# A nanobody against dTDP-4-dehydrorhamnose 3,5-epimerase

The target is dTDP-4-dehydrorhamnose 3,5-epimerase from Leptospira kmetyi.

Target sequence: MVPGAVKAWKRHRRQTQNLTVPIGRVRFAIWDDREDSPTRGTVYMVELGRPDHYRRLRIPAGLWYGFCCLSPQPALIANCADLPHDPHDAELRPQDDARIPYSW

Starting nanobody, numbered sequentially along its chain: QVQLVETGGGLVQAGGSLRLSCAASGNDISLFTMGWYRQAPGKQRELVAAIFPSGVAIYADSVQGRFTISRDNAKNAVYLQMNSLTPEDTAVYFCNANSGWTGFLRGSPDYWGQGTQVTVSS

Structure prediction before any mutation:
């Protein structure tokens, strides 16, 4: 993913995402719109990448997420999901969706 | 104020498993970011895993999928399942609570348990 690029927004009904950023630096934004969640309406921001933030991020099913490349070089995002790919498990929304209280 | 008490540490052979528990009292932790840190002799305390109120979790690279953090808000508790333990996992493990949830909150008080010893023999 090239510098400044954004890929948002995606939600999985059943799949858990496990993400690392082995090359570059990426900001993840995670929006919780789940009914009855104690954190409904909040957006979380987590930065991953080398050298200081090489960690594994786990995003449970039901949360919306997106990401953008922060580094001046291209970033690589690795994702190891806990279930096989199922095109019916994923839902997409536009990057500029007005319901989401976050601007890229 | 939040008081944190860790249990479940002990001596285990390499390849074994332990489950750490952190019981919280004095306040509801449902909106706290909860974490496990560890400190080996002569080393600085390091993050092992953290779990946000939403269930989003972060794991240090050093644990490489062997550990799972979870929370049970009904029991006001946080857990760390540790599998495939090696001698390098030997440390005092500390439970941490922070009222922030946007990454690492600055300026909010942290609460720490007293720690539980984990010793992994070869």
């Amino acid at each position: 993913m090239v510098p400044g690029a954004v890929k948002a927004w995606k939600r999985h009904r059943r799949q858990t995402q496990n993400l690392t950023v082995p090359i570059g630096r990426v900001r993840f934004a995670i929006w919780d719109d789940r009914e009855d969640s104690p954190t409904r309406g909040t957006v979380y921001m987590v930065e991953l990448g080398r050298p200081d933030h090489y960690r594994r991020l786990r995003i449970p099913a039901g949360l919306w997420y997106g990401f953008c490349c922060l580094s001046p070089q291209p970033a690589l995002i690795a994702n190891c999901a806990d279930l096989p790919h199922d095109p019916h498990d994923a839902e997409l929304r536009p990057q500029d969706d007005a319901r989401i209280p976050y601007s890229w | 104020q939040v008081q944190l008490v860790e249990t479940g540490g002990g001596l285990v052979q390499a390849g074994g498993s332990l489950r750490l528990s952190c019981a919280a009292s004095g306040n509801d932790i449902s909106l706290f970011t909860m974490g496990w840190y560890r400190q080996a002799p002569g080393k600085q305390r390091e993050l092992v895993a953290a779990i946000f109120p939403s269930g989003v979790a972060i794991y240090a690279d050093s644990v490489q999928g062997r550990f799972t953090i979870s929370r049970d808000n009904a029991k006001n508790a946080v857990y760390l399942q540790m599998n495939s333990l090696t001698p390098e996992d030997t440390a005092v493990y500390f439970c941490n609570a922070n009222s922030g949830w946007t990454g690492f909150l600055r300026g909010s008080p942290d609460y720490w348990g007293q720690g539980t010893q984990v010793t992994v023999s070869s």

All structures and binding outcomes here are computed predictions, with no experimental measurement behind them.

## The CDR2 strand and turn

In the I58E variant, the bond with the target is predicted to be far weaker than in the starting design. The binder's I58, in CDR2, rests against target V46 and R55, and with glutamate there the model cannot settle on a pose. A charged group is probably a poor substitute for a hydrocarbon side chain beside a valine.

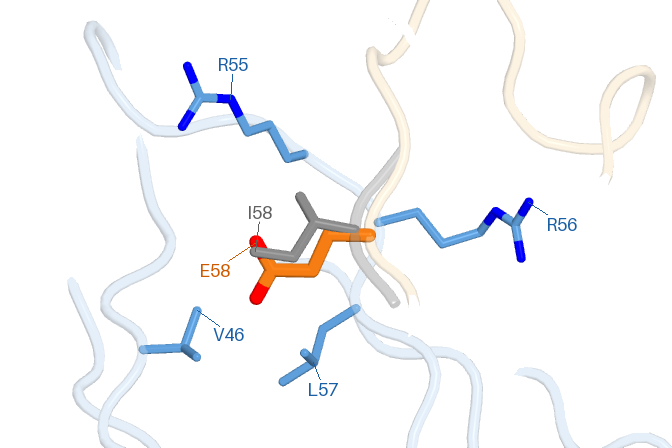
Close-up of I58E laid onto the earlier design's pose, with the old side chain gray, the new one orange and target V46, R55, R56 and L57 blue. Dashes in these pictures mark polar contacts in a single prediction; some don't hold up in repeat predictions, and the text doesn't count them.

Basically, A57E pushes predicted binding upward. The binder's A57 already touches target R58 and shares a backbone hydrogen bond with it. Glutamate keeps both interactions and adds a salt bridge to the arginine. That charge pairing seems to outweigh the loss of a hydrogen bond from binder Y59 to the same arginine and of a contact between binder W101 and target T42. This variant becomes the running best.

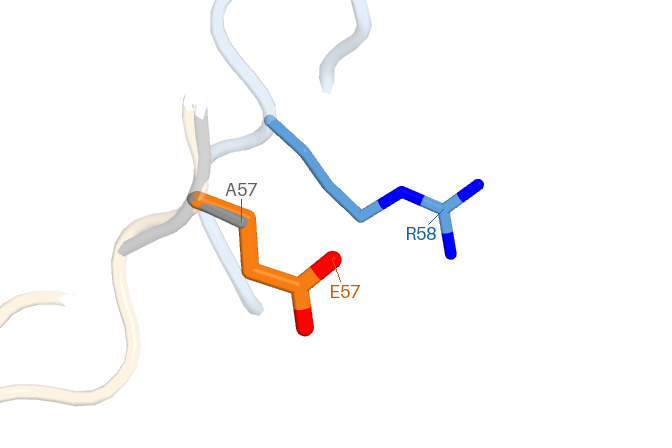
Close-up of A57E with target R58.

Swapping in I58E, now alongside E57, is expected to leave the nanobody a weaker binder than the running best. This time a pose holds, and the binder's E58 forms a salt bridge with target R55 but gives up isoleucine's contact with target V46. A salt bridge apparently does not repay the loss of hydrophobic packing here, so I58 stays.

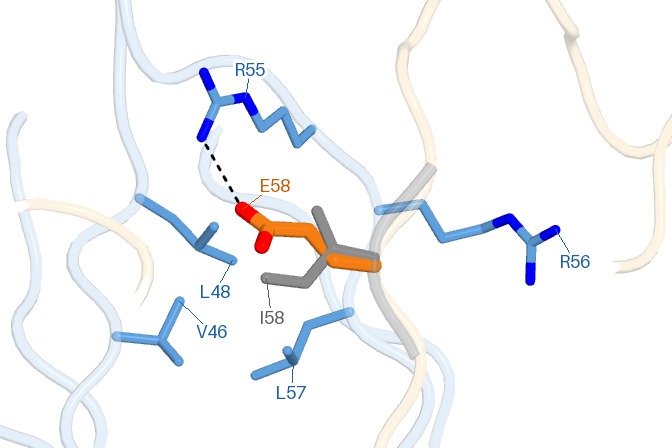
Close-up of I58E with target V46, L48, R55, R56 and L57.

Predicted binding after P53Y: reduced. The binder's proline lies against target T39 and Y44, whereas tyrosine keeps T39, reaches P38 and leaves Y44. The lost contact may matter, as may proline's ability to hold the CDR2 turn in shape. The running best keeps P53.

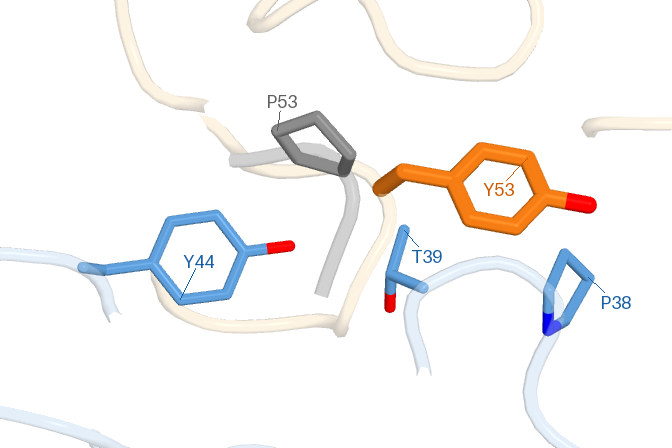
Close-up of P53Y with target P38, T39 and Y44.

In the Y59H variant, the modelled bond with the target is weaker than in the running best. Both side chains lean on target R56, and both residues make the same backbone hydrogen bond with it, so the contacts do not explain the drop. Tyrosine's larger ring may simply cover the arginine better, and it is retained.

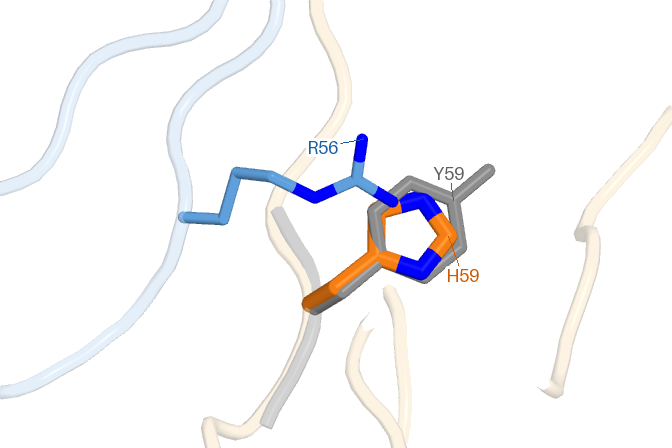
Close-up of Y59H with target R56.

## CDR3 position 104 and the CDR2 contacts

Basically, F104M leaves predicted binding about where it is. The binder's F104, in CDR3, has no lasting contact with the target, and methionine only grazes target M45. Exchanging hydrophobic side chains at so loose a position seems to matter little, and the swap is not carried forward.

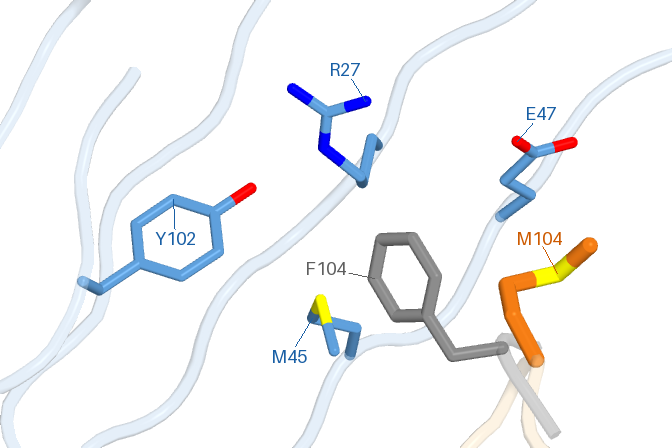
Close-up of F104M with target R27, M45, E47 and Y102.

Swapping in F52D is predicted to leave the nanobody a much weaker binder. The binder's F52 spans target Y44 and V46, while aspartate reaches only Y44. Binder S54 picks up contacts with target D32 and L63, but these do not compensate. A short, charged side chain is probably unsuited to this aromatic and aliphatic surface, and F52 remains.

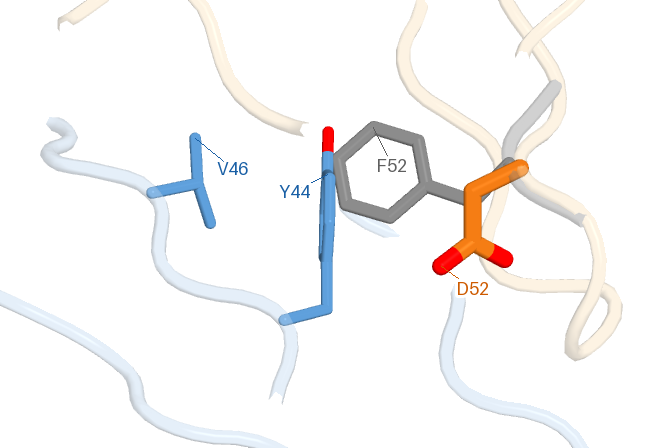
Close-up of F52D with target Y44 and V46.

Computed binding after E57I: reduced. Isoleucine preserves the backbone hydrogen bond and the side-chain contact with target R58, but cannot form the salt bridge. Since alanine and isoleucine both fall short of glutamate, the negative charge is the likely advantage at binder position 57. E57 is kept.

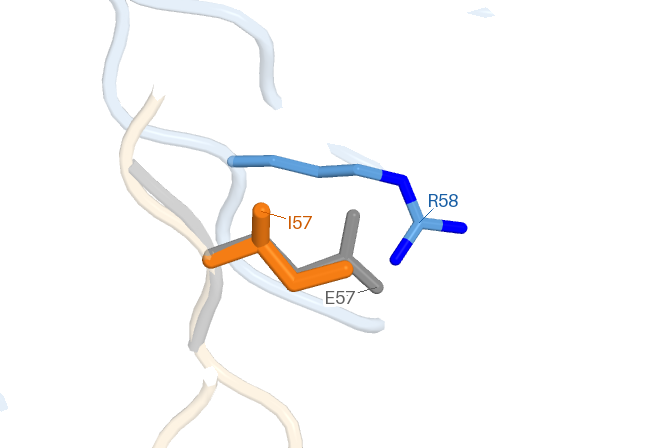
Close-up of E57I with target R58.

In the Y59P variant, the predicted bond with the target is far weaker than in the running best. The binder's Y59 pairs its backbone with target R56, and with proline no reliable pose emerges. Proline has no amide hydrogen to donate and restricts the chain's angles, so it probably disrupts this strand-like pairing, which histidine preserves. Y59 stays.

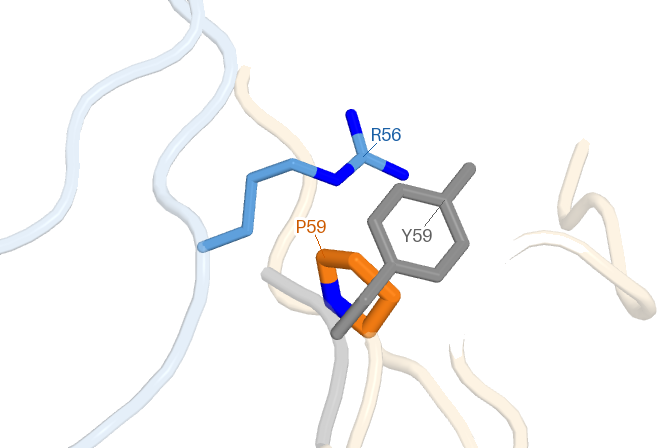
Close-up of Y59P with target R56.

Basically, F104L moves predicted binding neither up nor down to any clear degree. Leucine touches target E47 and H53, where the binder's phenylalanine has no stable partner. A nonpolar side chain may gain little from meeting these polar residues, and the running best is unchanged.

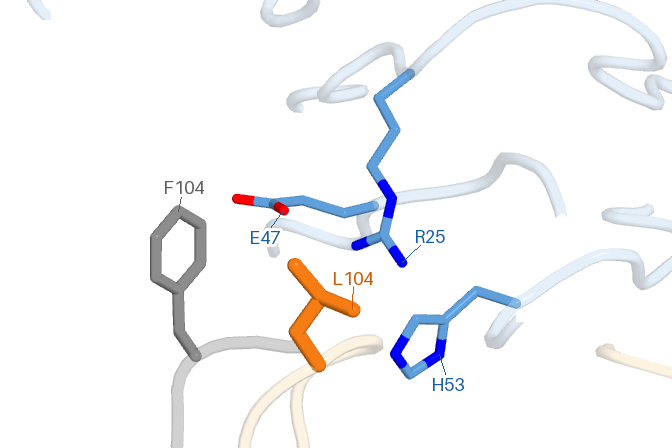
Close-up of F104L with target R25, E47 and H53, the old binder laid onto the new pose.

Swapping in F104H is expected to leave the nanobody about as good a binder as the running best. Neither ring holds a steady contact with the target. With methionine, leucine and histidine all performing much like phenylalanine, binder position 104 appears to contribute little at this stage, and F104 is left in place.

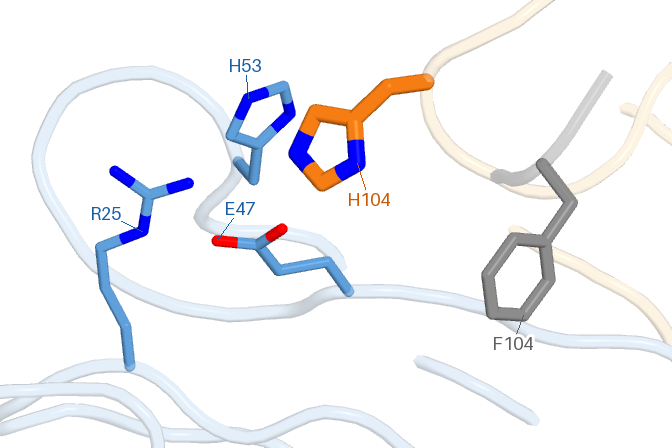
Close-up of F104H with target R25, E47 and H53, the old binder laid onto the new pose.

## The surface around target Y44 and I30

Predicted binding after S54N and W101Y together: improved. In CDR2, asparagine keeps serine's hydrogen bond to target R34, which involves the backbone, and trades a contact with target Y44 for one with L63. In CDR3, tyrosine settles against target Y44, whereas W101 has no persistent contact in the running best. Binder P53 also lets go of target T39.

The smaller ring may fit more easily beside Y44, and the longer side chain at 54 may help by reaching L63, but neither swap can be credited alone. Both enter the running best.

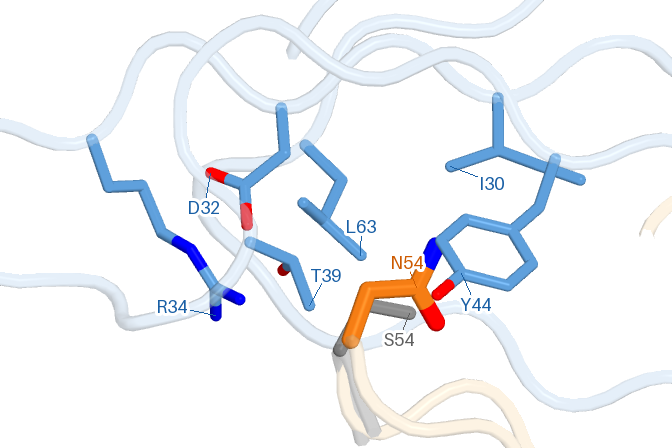
Close-up of S54N with target I30, D32, R34, T39, Y44 and L63.

In the F52L variant, the bond with the target is predicted to be about as strong as in the running best. Leucine keeps the contact with target Y44 and loses V46, while binder F104 gains a contact with target H53. Aspartate also loses V46 and fares far worse, so that loss alone is unlikely to explain its result. Hydrophobic bulk at binder position 52 seems to matter more than an aromatic ring. With no clear gain, F52 stays.

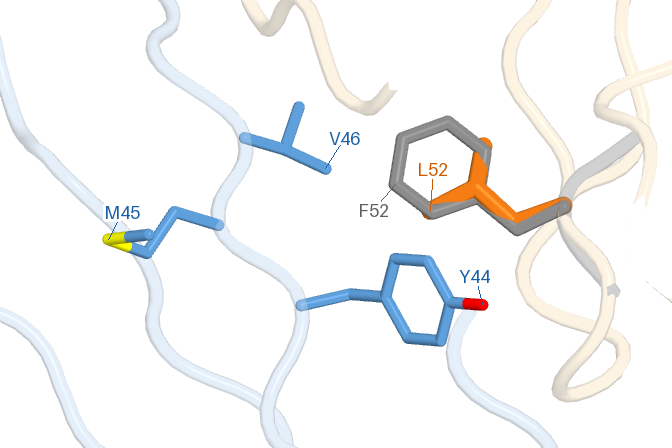
Close-up of F52L with target Y44, M45 and V46.

Basically, V56D pushes predicted binding sharply downward. The binder's V56 nestles against target I30 and L57, and the aspartate variant has no dependable pose. Placing a carboxylate among these aliphatic side chains would strip away its water without supplying a polar partner, a likely reason for the drop. V56 is retained.

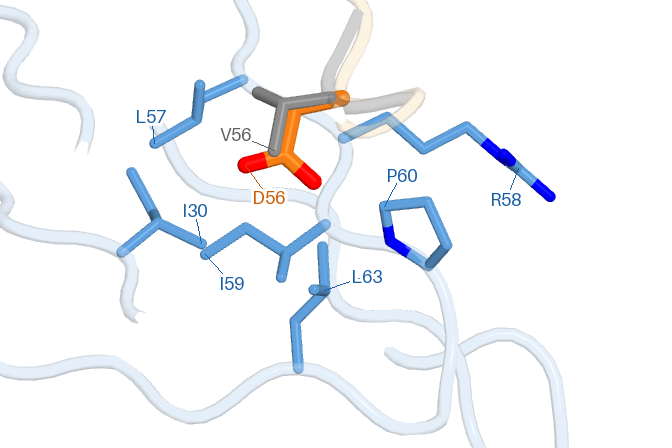
Close-up of V56D laid onto the earlier design's pose, with target I30, L57, R58, I59, P60 and L63.

Swapping in F52K and E57Y together is expected to leave the nanobody a far weaker binder, and the model finds no convincing placement for it. Lysine puts a charge where binder F52 covers target Y44 and V46, and tyrosine removes the charge that pairs binder E57 with target R58. Either could do harm, and their shares cannot be separated. Neither is kept.

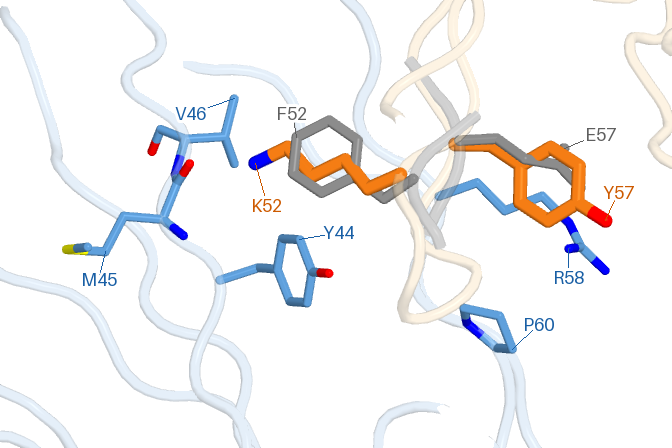
Close-up of F52K and E57Y laid onto the earlier design's pose, with target Y44, M45, V46, R58 and P60.

## CDR3 and its CDR2 neighbours

Modelled binding after G103V: improved. The binder's glycine makes no lasting contact, while valine lies against target V46 and forms a backbone hydrogen bond with target M45. The neighbouring residues engage too: binder Y101 bonds backbone to backbone with M45 and touches target T42, and binder T102 rests on M45.

Valine is less flexible than glycine and favors an extended backbone, so it plausibly helps CDR3 line up along this target strand while adding hydrophobic contact. The variant becomes the running best.

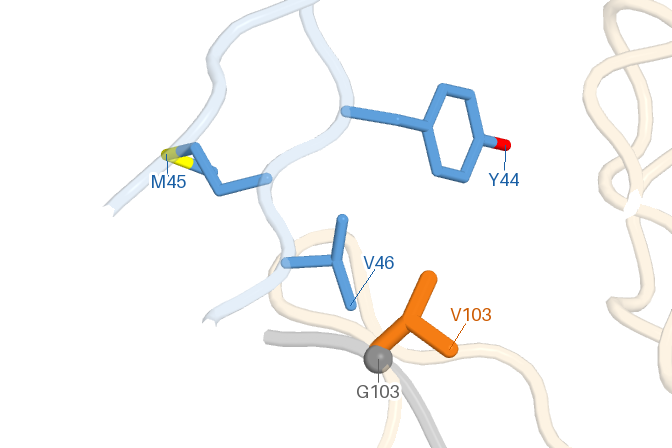
Close-up of G103V with target Y44, M45 and V46.

In the F52S variant, the computed bond with the target is far weaker than in the running best. Serine still touches target Y44 but no longer reaches V46. Binder Y101 loses its contacts with target T42 and Y44, and binder N54 gains one with target D32. Because serine is uncharged, the result suggests that losing hydrophobic bulk is costly in itself, perhaps partly because F52 helps seat CDR3. F52 remains.

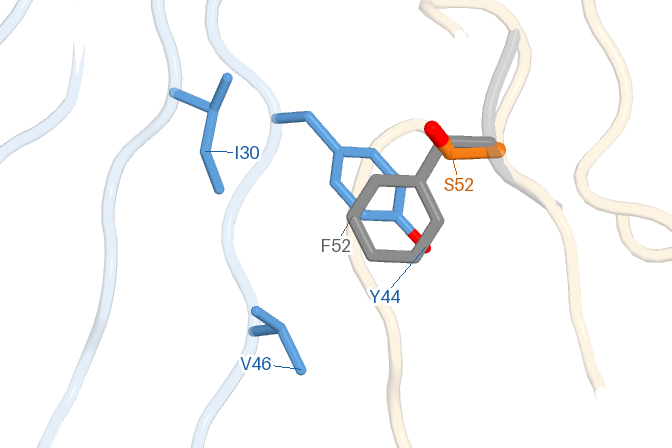
Close-up of F52S with target I30, Y44 and V46.

Basically, N54S and G100I together push predicted binding steeply downward. Serine keeps the hydrogen bond to target R34 and shifts from target L63 back to Y44, and binder P53 regains target T39. The binder's G100 just brushes target Y44, while isoleucine finds no steady contact. Binder Y101 loses target T42 and its backbone bond with target M45, and binder I58 loses target L57.

A branched residue in place of glycine may distort the approach to the CDR3 pairing, but the change at 54 could also contribute. Neither swap is carried forward.

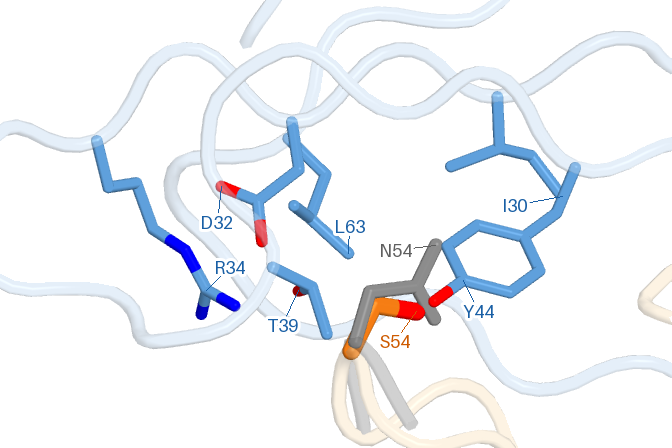
Close-up of N54S with target I30, D32, R34, T39, Y44 and L63.

## What this target wants from a binder

The best design overall carries S54N, A57E, W101Y and G103V. It is predicted to bind far better than the starting nanobody, with a confidently modelled interface.

Final sequence: QVQLVETGGGLVQAGGSLRLSCAASGNDISLFTMGWYRQAPGKQRELVAAIFPNGVEIYADSVQGRFTISRDNAKNAVYLQMNSLTPEDTAVYFCNANSGYTVFLRGSPDYWGQGTQVTVSS

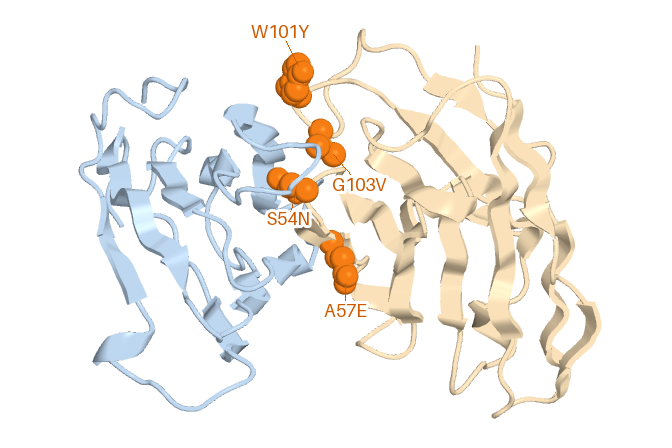
The whole final complex, with the target pale blue, the binder pale orange and the side chains that differ from the start as orange spheres.

The predictions favor a binder that pairs its backbone with two stretches of the target. In CDR2, E57 and Y59 bond to target R58 and R56. In CDR3, Y101 and V103 bond to target M45. Glutamate is preferred at binder position 57, where it adds a salt bridge, tyrosine over histidine at 59, and valine over glycine at 103.

Around these pairings, the predictions favor hydrophobic side chains. Binder position 52 takes phenylalanine, or about equally leucine, against target Y44. Binder V56 sits on target I30, L57 and I59, and binder I58 on target V46, R55 and L57. Proline is preferred to tyrosine at 53. N54 and Y101 are supported as a pair, and G100 is safest left alone, although its replacement is never tested singly. Position 104 tolerates every substitution tried, though all precede G103V, and F104 touches target V46 in the final design.

The swaps to avoid, on these predictions, are acidic residues at binder positions 56 and 58, small polar or acidic residues at 52, loss of the charge at 57, and proline at 59. Despite the target's nearby arginines, a negative charge is favored only where it gains a partner without displacing hydrophobic packing.